Q: The target is a bacterial PadR family transcriptional regulator: MQRLTRTTTRALLAFLDVPRSWRYGYDLMKVASLSSGTLYPLLARLTDEGWLESRWEESEFPGKPPRQLYRLTATGRPEARHALERAQASWLRPLRTTET

The starting nanobody, numbered sequentially along its chain, is: EVQLVESGGGLVQAGDSLRLSCTASGRLNAFKLRAWFRQAPGKEREFVSVIFEVLELTDYADSVRGRFSISADSAKNTVYLQMNSLKPEDTAVYYCAVLKLVLDDNDDVFVKYDHWGQGTQVTVSS

Folding the sequences together gives this model.
Amino acid sequence: MQRLTRTTTRALLAFLDVPRSWRYGYDLMKVASLSSGTLYPLLARLTDEGWLESRWEESEFPGKPPRQLYRLTATGRPEARHALERAQASWLRPLRTTET
Amino acid sequence: EVQLVESGGGLVQAGDSLRLSCTASGRLNAFKLRAWFRQAPGKEREFVSVIFEVLELTDYADSVRGRFSISADSAKNTVYLQMNSLKPEDTAVYYCAVLKLVLDDNDDVFVKYDHWGQGTQVTVSS
């Protein structure tokens, strides 16, 4: 049974917010509040699992490095949802407690 | 700063239906949830329903499950609470709320209250 880390949870939620959009790694760092050293190994793993696809975008300006873009695949979108759904059962439990 | 505006409350008879609306002043990020709570006179505010739009997931308090339905219109930043088969026990001020996910360093996830609406009165007479 896969356990979701904080890092994986934050990244998957960031992707699912705009599930069909290409996202820059830099943008994902900001949206998910993750460092590059934490995020990029995760992105590589999810790409290897077939949940993400990536492509390079060359910079139009000299001196700027090319940027890598990521997107959930058609397989990755439902897999990401299912993983988060299994975890969220415990997230909402405190809401159902309404007595003193 | 997010502002929430509820509408749709009123006085109805037992067995009737009502639909509440709650519009947020702007689009909420992926770490926010929309919820309804209610407070009857002399009682504590209690959970009614929640929607997690990013995951397309809903949940309900047991007392309303099967009678109430929560939904969202993301283009309008609006969530709805459809209340069917209303009972006098459903009489309360209904509040919409925004909740936020908090993920701590131990991979624990919990939900905190972020913003509240001003409330709308629902009264169900027998």
């Amino acid at each position: 049974m896969q356990r979701l880390t904080r890092t994986t949870t934050r990244a998957l939620l960031a992707f699912l917010d705009v599930p069909r959009s290409w996202r820059y790694g830099y943008d994902l760092m900001k949206v998910a509040s993750l460092s590059s050293g934490t995020l990029y190994p995760l992105l590589a793993r999810l790409t290897d699992e077939g949940w993400l696809e990536s492509r390079w975008e060359e910079s139009e300006f000299p001196g700027k490095p090319p940027r890598q873009l990521y997107r959930l695949t058609a397989t990755g979108r439902p897999e990401a949802r299912h993983a988060l759904e299994r975890a969220q059962a415990s997230w909402l439990r405190p809401l159902r407690t309404t007595e003193t | 700063e997010v502002q929430l505006v509820e509408s749709g409350g009123g006085l109805v008879q037992a067995g009737d239906s009502l639909r509440l609306s709650c519009t947020a002043s702007g689009r909420l990020n992926a770490f926010k949830l929309r919820a309804w709570f209610r407070q009857a006179p002399g009682k504590e505010r209690e959970f009614v329903s929640v929607i997690f739009e990013v995951l397309e997931l809903t949940d309900y308090a047991d007392s309303v499950r099967g009678r109430f339905s929560i939904s969202a219109d993301s283009a309008k930043n609006t969530v709805y609470l459809q209340m069917n088969s209303l009972k006098p026990e459903d009489t309360a001020v209904y509040y919409c709320a925004v909740l936020k996910l908090v993920l701590d360093d131990n991979d624990d996830v919990f939900v905190k209250y972020d913003h509240w609406g001003q409330g709308t009165q629902v009264t169900v007479s027998s």

A: All structures and binding outcomes here are computed predictions rather than measurements.

Q: Does the binder mutation A30->K tend to improve or spoil binding?

A: It is predicted to spoil it badly. In CDR1, A30 rests against target L13 and D17, while the lysine variant has no reliable pose. Despite the nearby acid, a long charged chain may sit poorly beside L13.

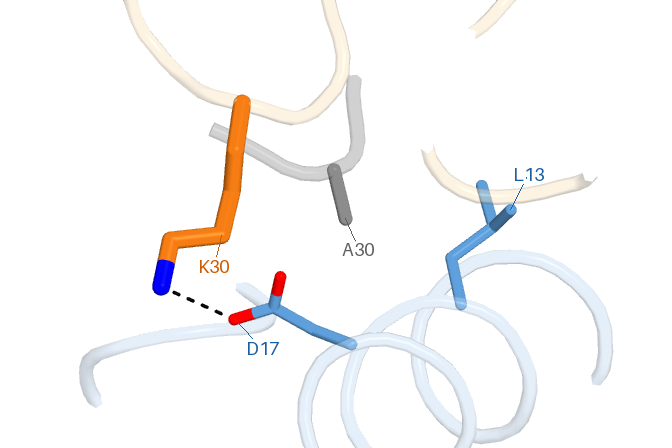
A30->K, with the old side chain gray, the new one orange, and target L13 and D17 blue. These views use one predicted model apiece and draw its polar contacts as dashes; the description keeps to bonds found in a majority of the models.

Q: What's the likely effect of L55->Y with V109->M?

A: Likely a large loss in binding. L55 in CDR2 touches target L84, and V109 in CDR3 touches target W91. The double mutant cannot be placed confidently, so neither mutation can be singled out.

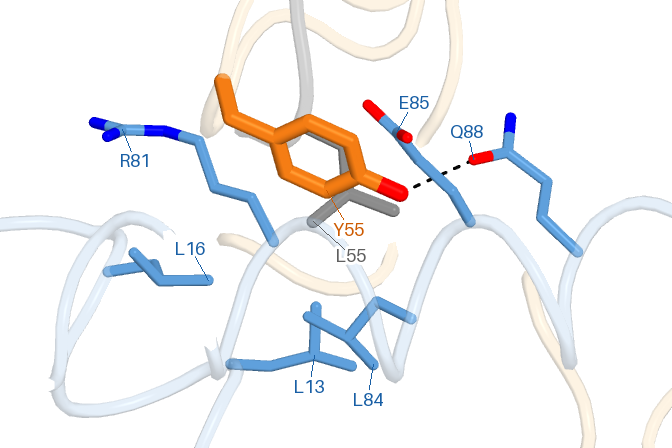
L55->Y near target L13, L16, R81, L84, E85 and Q88.

Q: Does L55->F with D59->K enhance binding?

A: No, predicted binding falls sharply, with no dependable pose. Besides altering the contact with target L84, this design reverses the charge of CDR2's D59, which forms a salt bridge with target R96. Repulsion there may contribute.

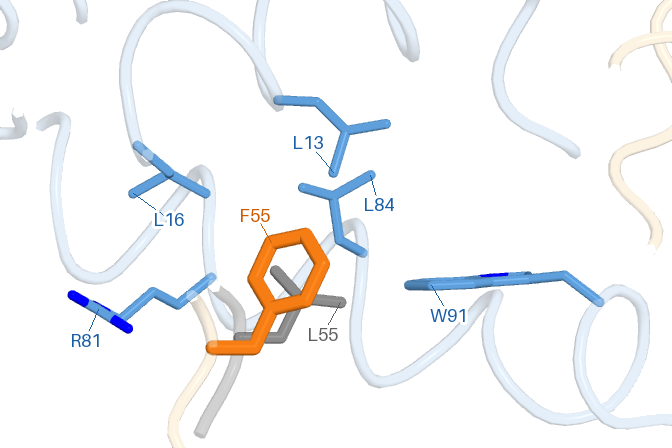
L55->F near target L13, L16, R81, L84 and W91.

Q: Does A30->R with F31->E improve or spoil binding?

A: It is expected to spoil it severely. Both original CDR1 residues lie against target L13, and F31 also meets target R10. No convincing complex emerges, perhaps because two charges make poor cover for a leucine.

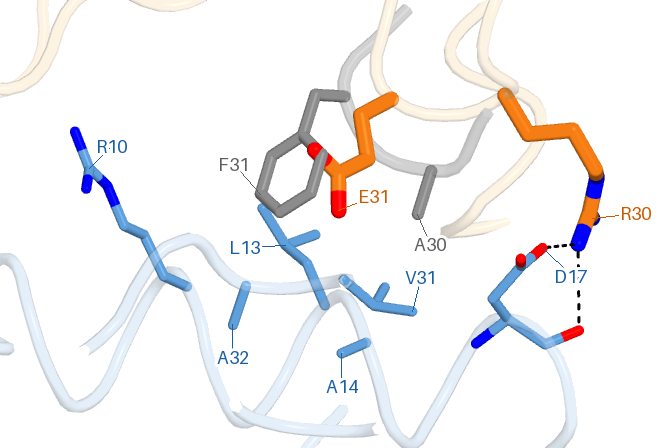
A30->R and F31->E near target R10, L13, A14 and D17.

Q: What's the likely effect of L55->R with L99->W?

A: Likely a heavy loss, with no trustworthy pose. Binder L55 and CDR3's L99 contact target L84 and L95, respectively. Added charge or added bulk could upset these leucine pairings.

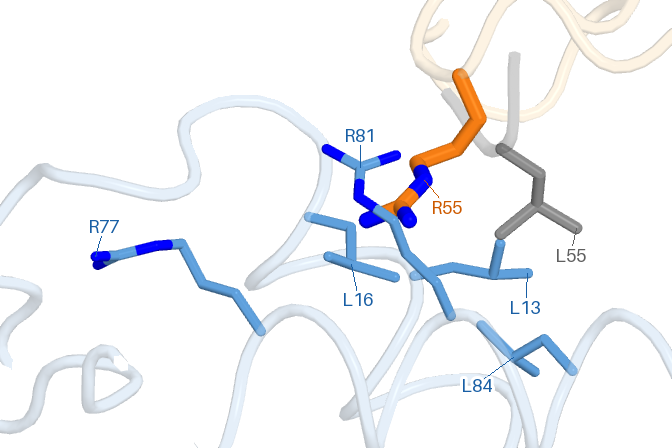
L55->R laid onto the earlier design's pose, near target R77, R81 and L84.

Q: Does L101->N with D104->A enhance binding?

A: No, modelled binding is far weaker and the placement uncertain. In CDR3, L101 leans on target W91, whereas D104 only grazes target R6. Losing hydrophobic contact with the tryptophan seems the likelier cause, though it isn't isolated.

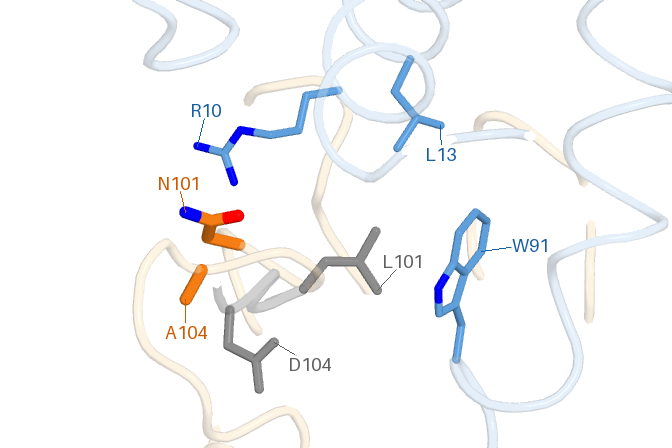
L101->N and D104->A near target R10, L13 and W91.

Q: Does L33->I with D105->Y tend to help or hurt?

A: It seems to do neither in the prediction. Before and after, CDR1 position 33 only brushes target L92, and CDR3 position 105 only brushes target R6. Both appear peripheral.

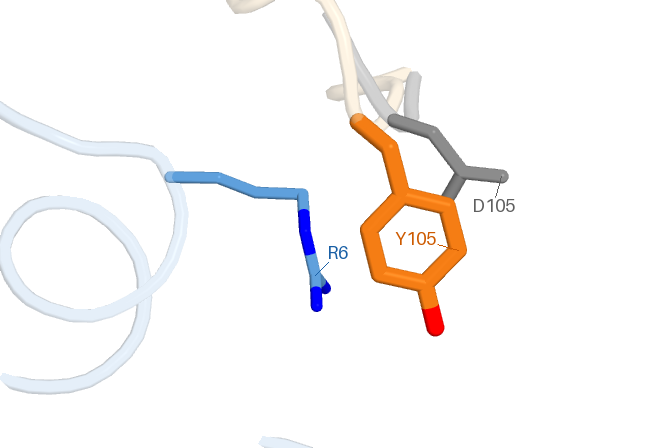
D105->Y beside target R6.

Q: What's the likely effect of E56->W with D59->E?

A: Likely no real change. In CDR2, W56 rests on target R81, which E56 hardly reaches. E59 keeps the salt bridge to target R96 and adds contact with L92. Binder F31 gains target V31 and A32, while binder L57 loses E85. The extra contacts bring no clear benefit.

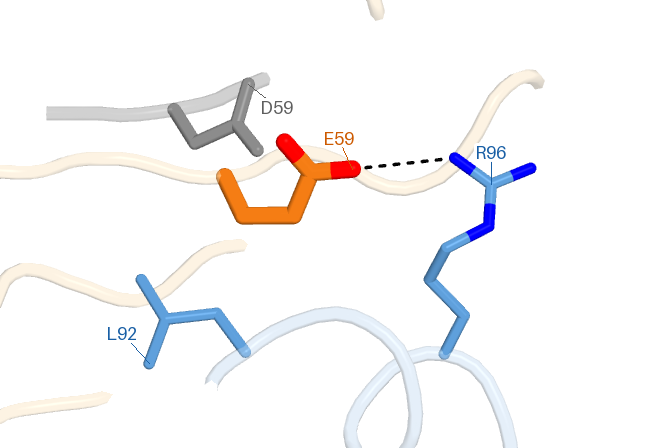
D59->E beside target L92 and R96.

Q: Does L55->R alone enhance binding?

A: No, it greatly reduces predicted binding and leaves no reliable pose. The site around target L84 probably disfavors a positive charge in place of leucine. The starting nanobody remains the running best.

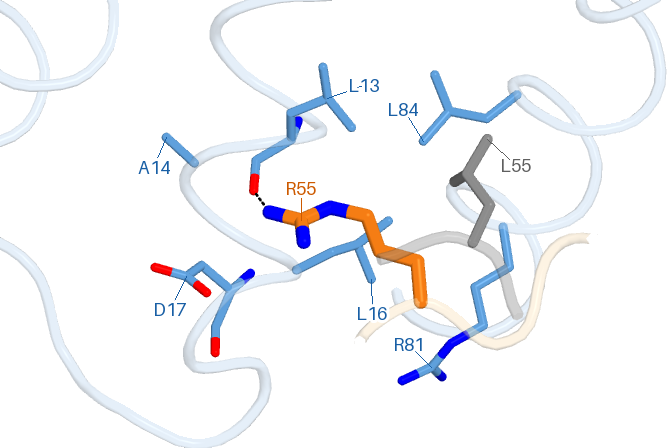
L55->R near target L13, L16, D17, R81 and L84.

Q: Does F31->W with L99->F improve or spoil binding?

A: It is predicted to spoil it badly. Binder F31 meets target R10 and L13, and binder L99 meets target L95. Both replacements are hydrophobic but larger, so crowding is plausible, though there is no credible pose to confirm it.

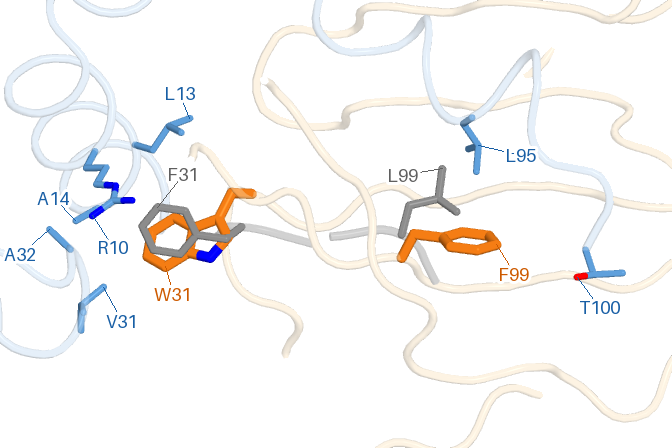
F31->W and L99->F with target R10, L13, V31, A32 and L95.

Q: What's the likely effect of L103->W with D107->H?

A: Likely a gain, and this becomes the running best. In CDR3, W103 covers target R6, T9 and R10, as leucine does. H107 gives up aspartate's contact with target T5 and hydrogen bond to the R6 backbone, merely skimming R3. Binder F31 also gains target A32. A broad ring may suit the two arginines, but the credit belongs to the pair of mutations.

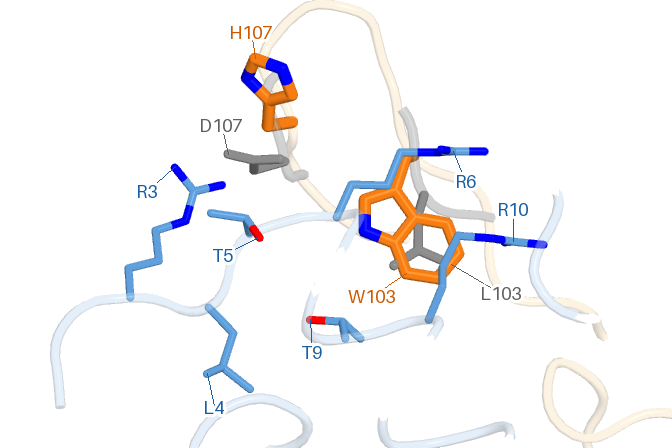
L103->W and D107->H near target R3, T5, R6, T9 and R10.

Q: Does adding V109->M enhance binding?

A: No, it reduces predicted binding and is not kept. Methionine retains valine's contact with target W91 and adds T9, while binder V54 and L55 gain target L13 and W91, respectively. These contacts don't explain the loss.

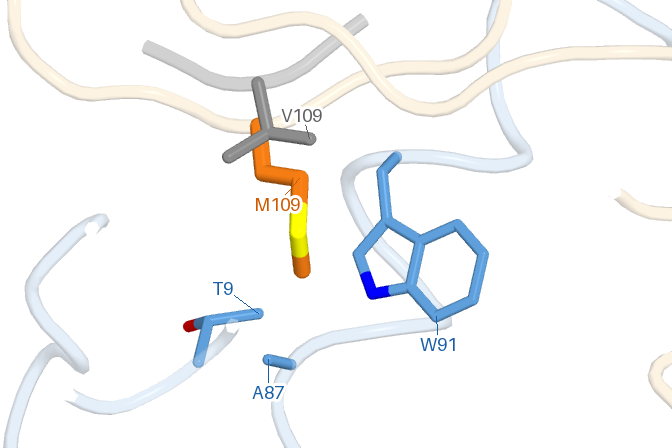
V109->M near target T9, A87 and W91.

Q: Does L57->S tend to improve or spoil binding?

A: It is predicted to improve it, and joins the running best. In CDR2, leucine lies against target E85 and Q88, whereas serine hydrogen-bonds to Q88. A small hydroxyl group probably suits these polar neighbors better.

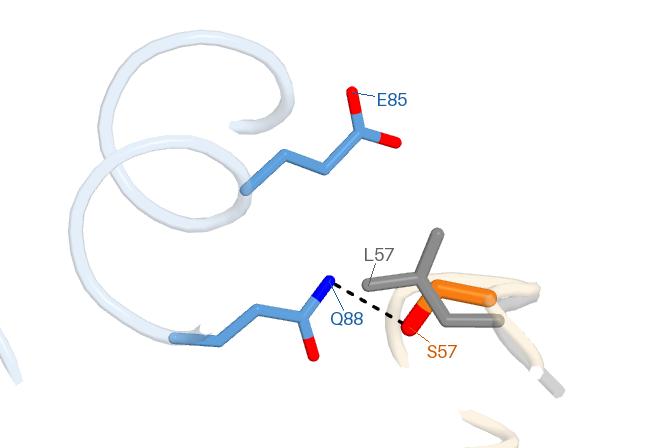
L57->S beside target E85 and Q88.

Q: What's the likely effect of F52->S?

A: Likely a loss. F52 in CDR2 spans target L13 and W91, while serine scarcely reaches Q88. Binder V50 gains target L92, but binder V54 loses D17 and binder L55 loses L13. Removing the ring probably leaves a hydrophobic gap.

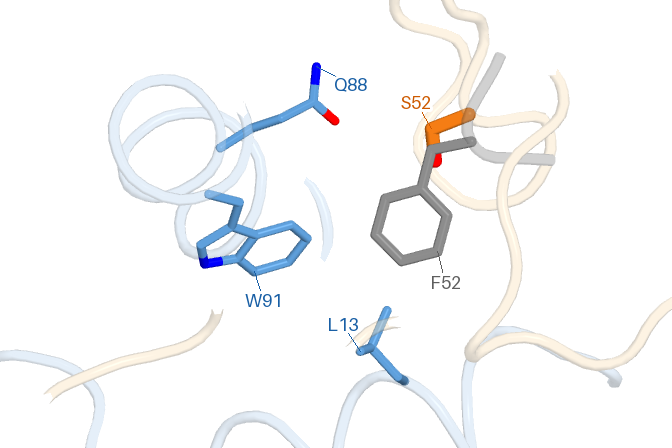
F52->S near target L13, Q88 and W91.

Q: Does F52->R with L101->K enhance binding?

A: No, computed binding drops steeply, with no dependable pose. Both original residues touch target W91. Although cations can pair with aromatic rings, this patch appears to prefer hydrophobic partners.

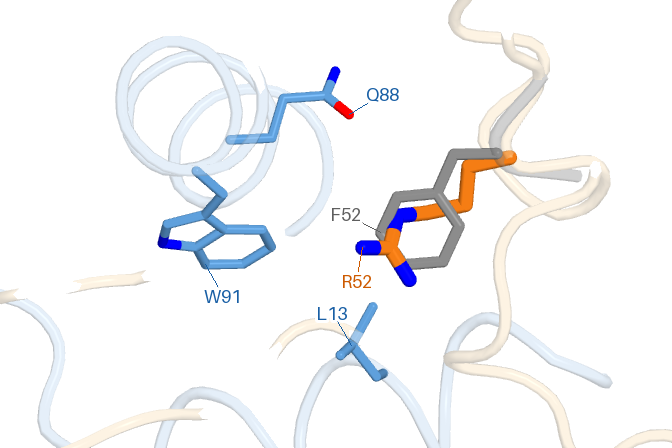
F52->R laid onto the earlier design's pose, near target L13, Q88 and W91.

Q: Does A30->I with L55->Y improve or spoil binding?

A: It is predicted to improve it, and both enter the running best. I30 keeps target L13 and D17 and adds A14 and V31. Y55 keeps target L13, L84 and Q88 and adds L16, R81 and E85, hydrogen-bonding to Q88 and, through backbone, to R81. Among other shifts, binder F52 trades target L13 for Q88 and L92.

Fuller packing may explain the gain, but neither mutation is isolated. Tyrosine's earlier poor showing alongside V109->M suggests that context matters.

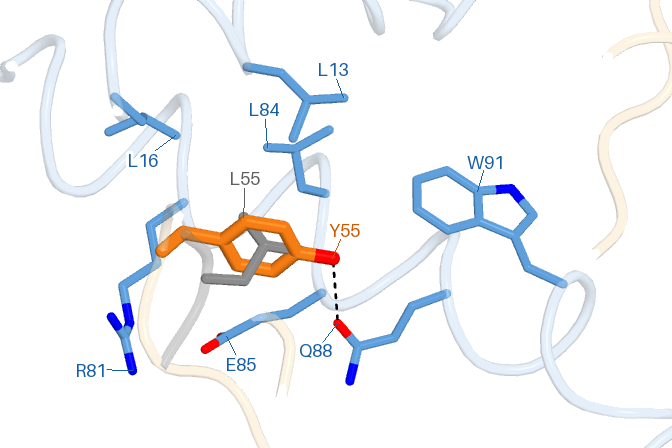
L55->Y among target L13, L16, R81, L84, E85 and Q88.

Q: What's the likely effect of I30->T with W103->I?

A: Likely a loss. T30 keeps target L13 and hydrogen-bonds to D17 but loses A14 and V31, and binder R27 loses its salt bridge to D17. I103 loses target T9. A new backbone hydrogen bond to target R10 and a salt bridge from binder D105 to target R6 apparently cannot offset the reduced packing.

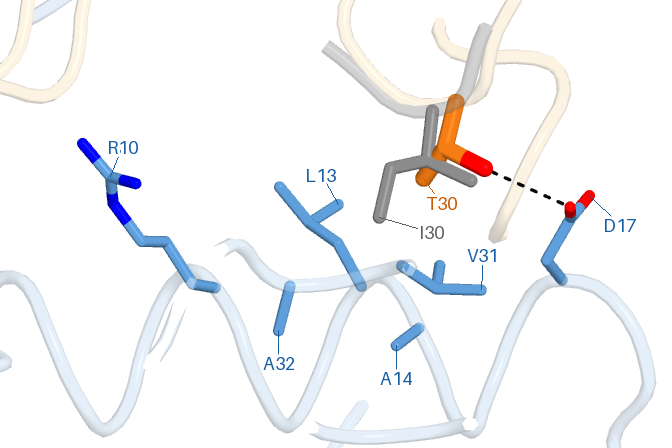
I30->T near target L13, A14, D17 and V31.

Q: Does V54->I with V109->M enhance binding?

A: No, predicted binding is essentially unaltered, so the running best stands. In CDR2, I54 keeps target L13 and L16 but loses D17, while M109 again adds target T9 to W91. Elsewhere, CDR3 gains contacts and CDR2 loses some, and these may cancel.

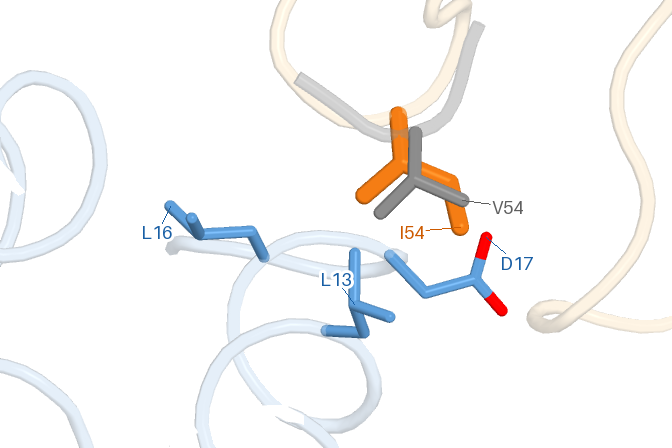
V54->I near target L13, L16 and D17.

Q: Which design is best overall?

A: The one carrying A30->I, L55->Y, L57->S, L103->W and D107->H. It has a confidently modelled interface and far better predicted binding than the start: EVQLVESGGGLVQAGDSLRLSCTASGRLNIFKLRAWFRQAPGKEREFVSVIFEVYESTDYADSVRGRFSISADSAKNTVYLQMNSLKPEDTAVYYCAVLKLVWDDNHDVFVKYDHWGQGTQVTVSS

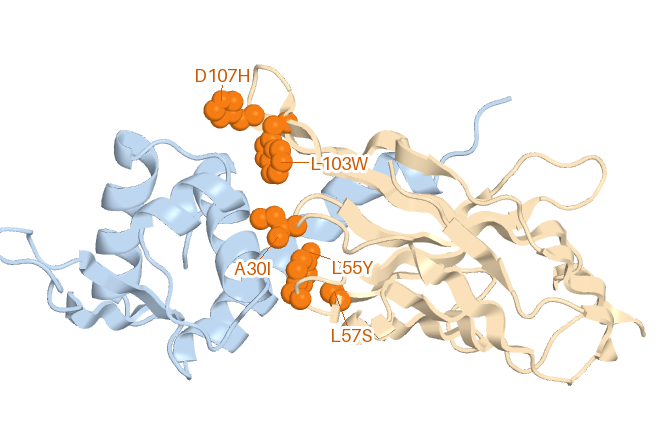
The final complex, with the target pale blue, the binder pale orange and the changed side chains as orange spheres.

Q: What does this target want from a binder?

A: The predictions favor hydrophobic cover along its helices. Binder I30, F31, V54 and Y55 surround target L13; binder F52, L101 and V109 meet target W91; and binder F47 and L99 meet target L95. A broad aromatic at binder 103 appears to suit target R6, T9 and R10, although W103, I30 and Y55 are each supported only by paired mutations.

Among polar contacts, the favored design has a small hydrogen-bonding residue at binder 57 for target Q88, an acid at 59 for target R96, and arginine at 27 for target D17.

The predictions argue against arginine at binder 55, serine at 52 and, less consistently, methionine at 109. They also disfavor lysine at 30. Evidence from pairs adds caution about charge at 31 or 52, polar residues at 101, aromatics at 99 and charge reversal at 59.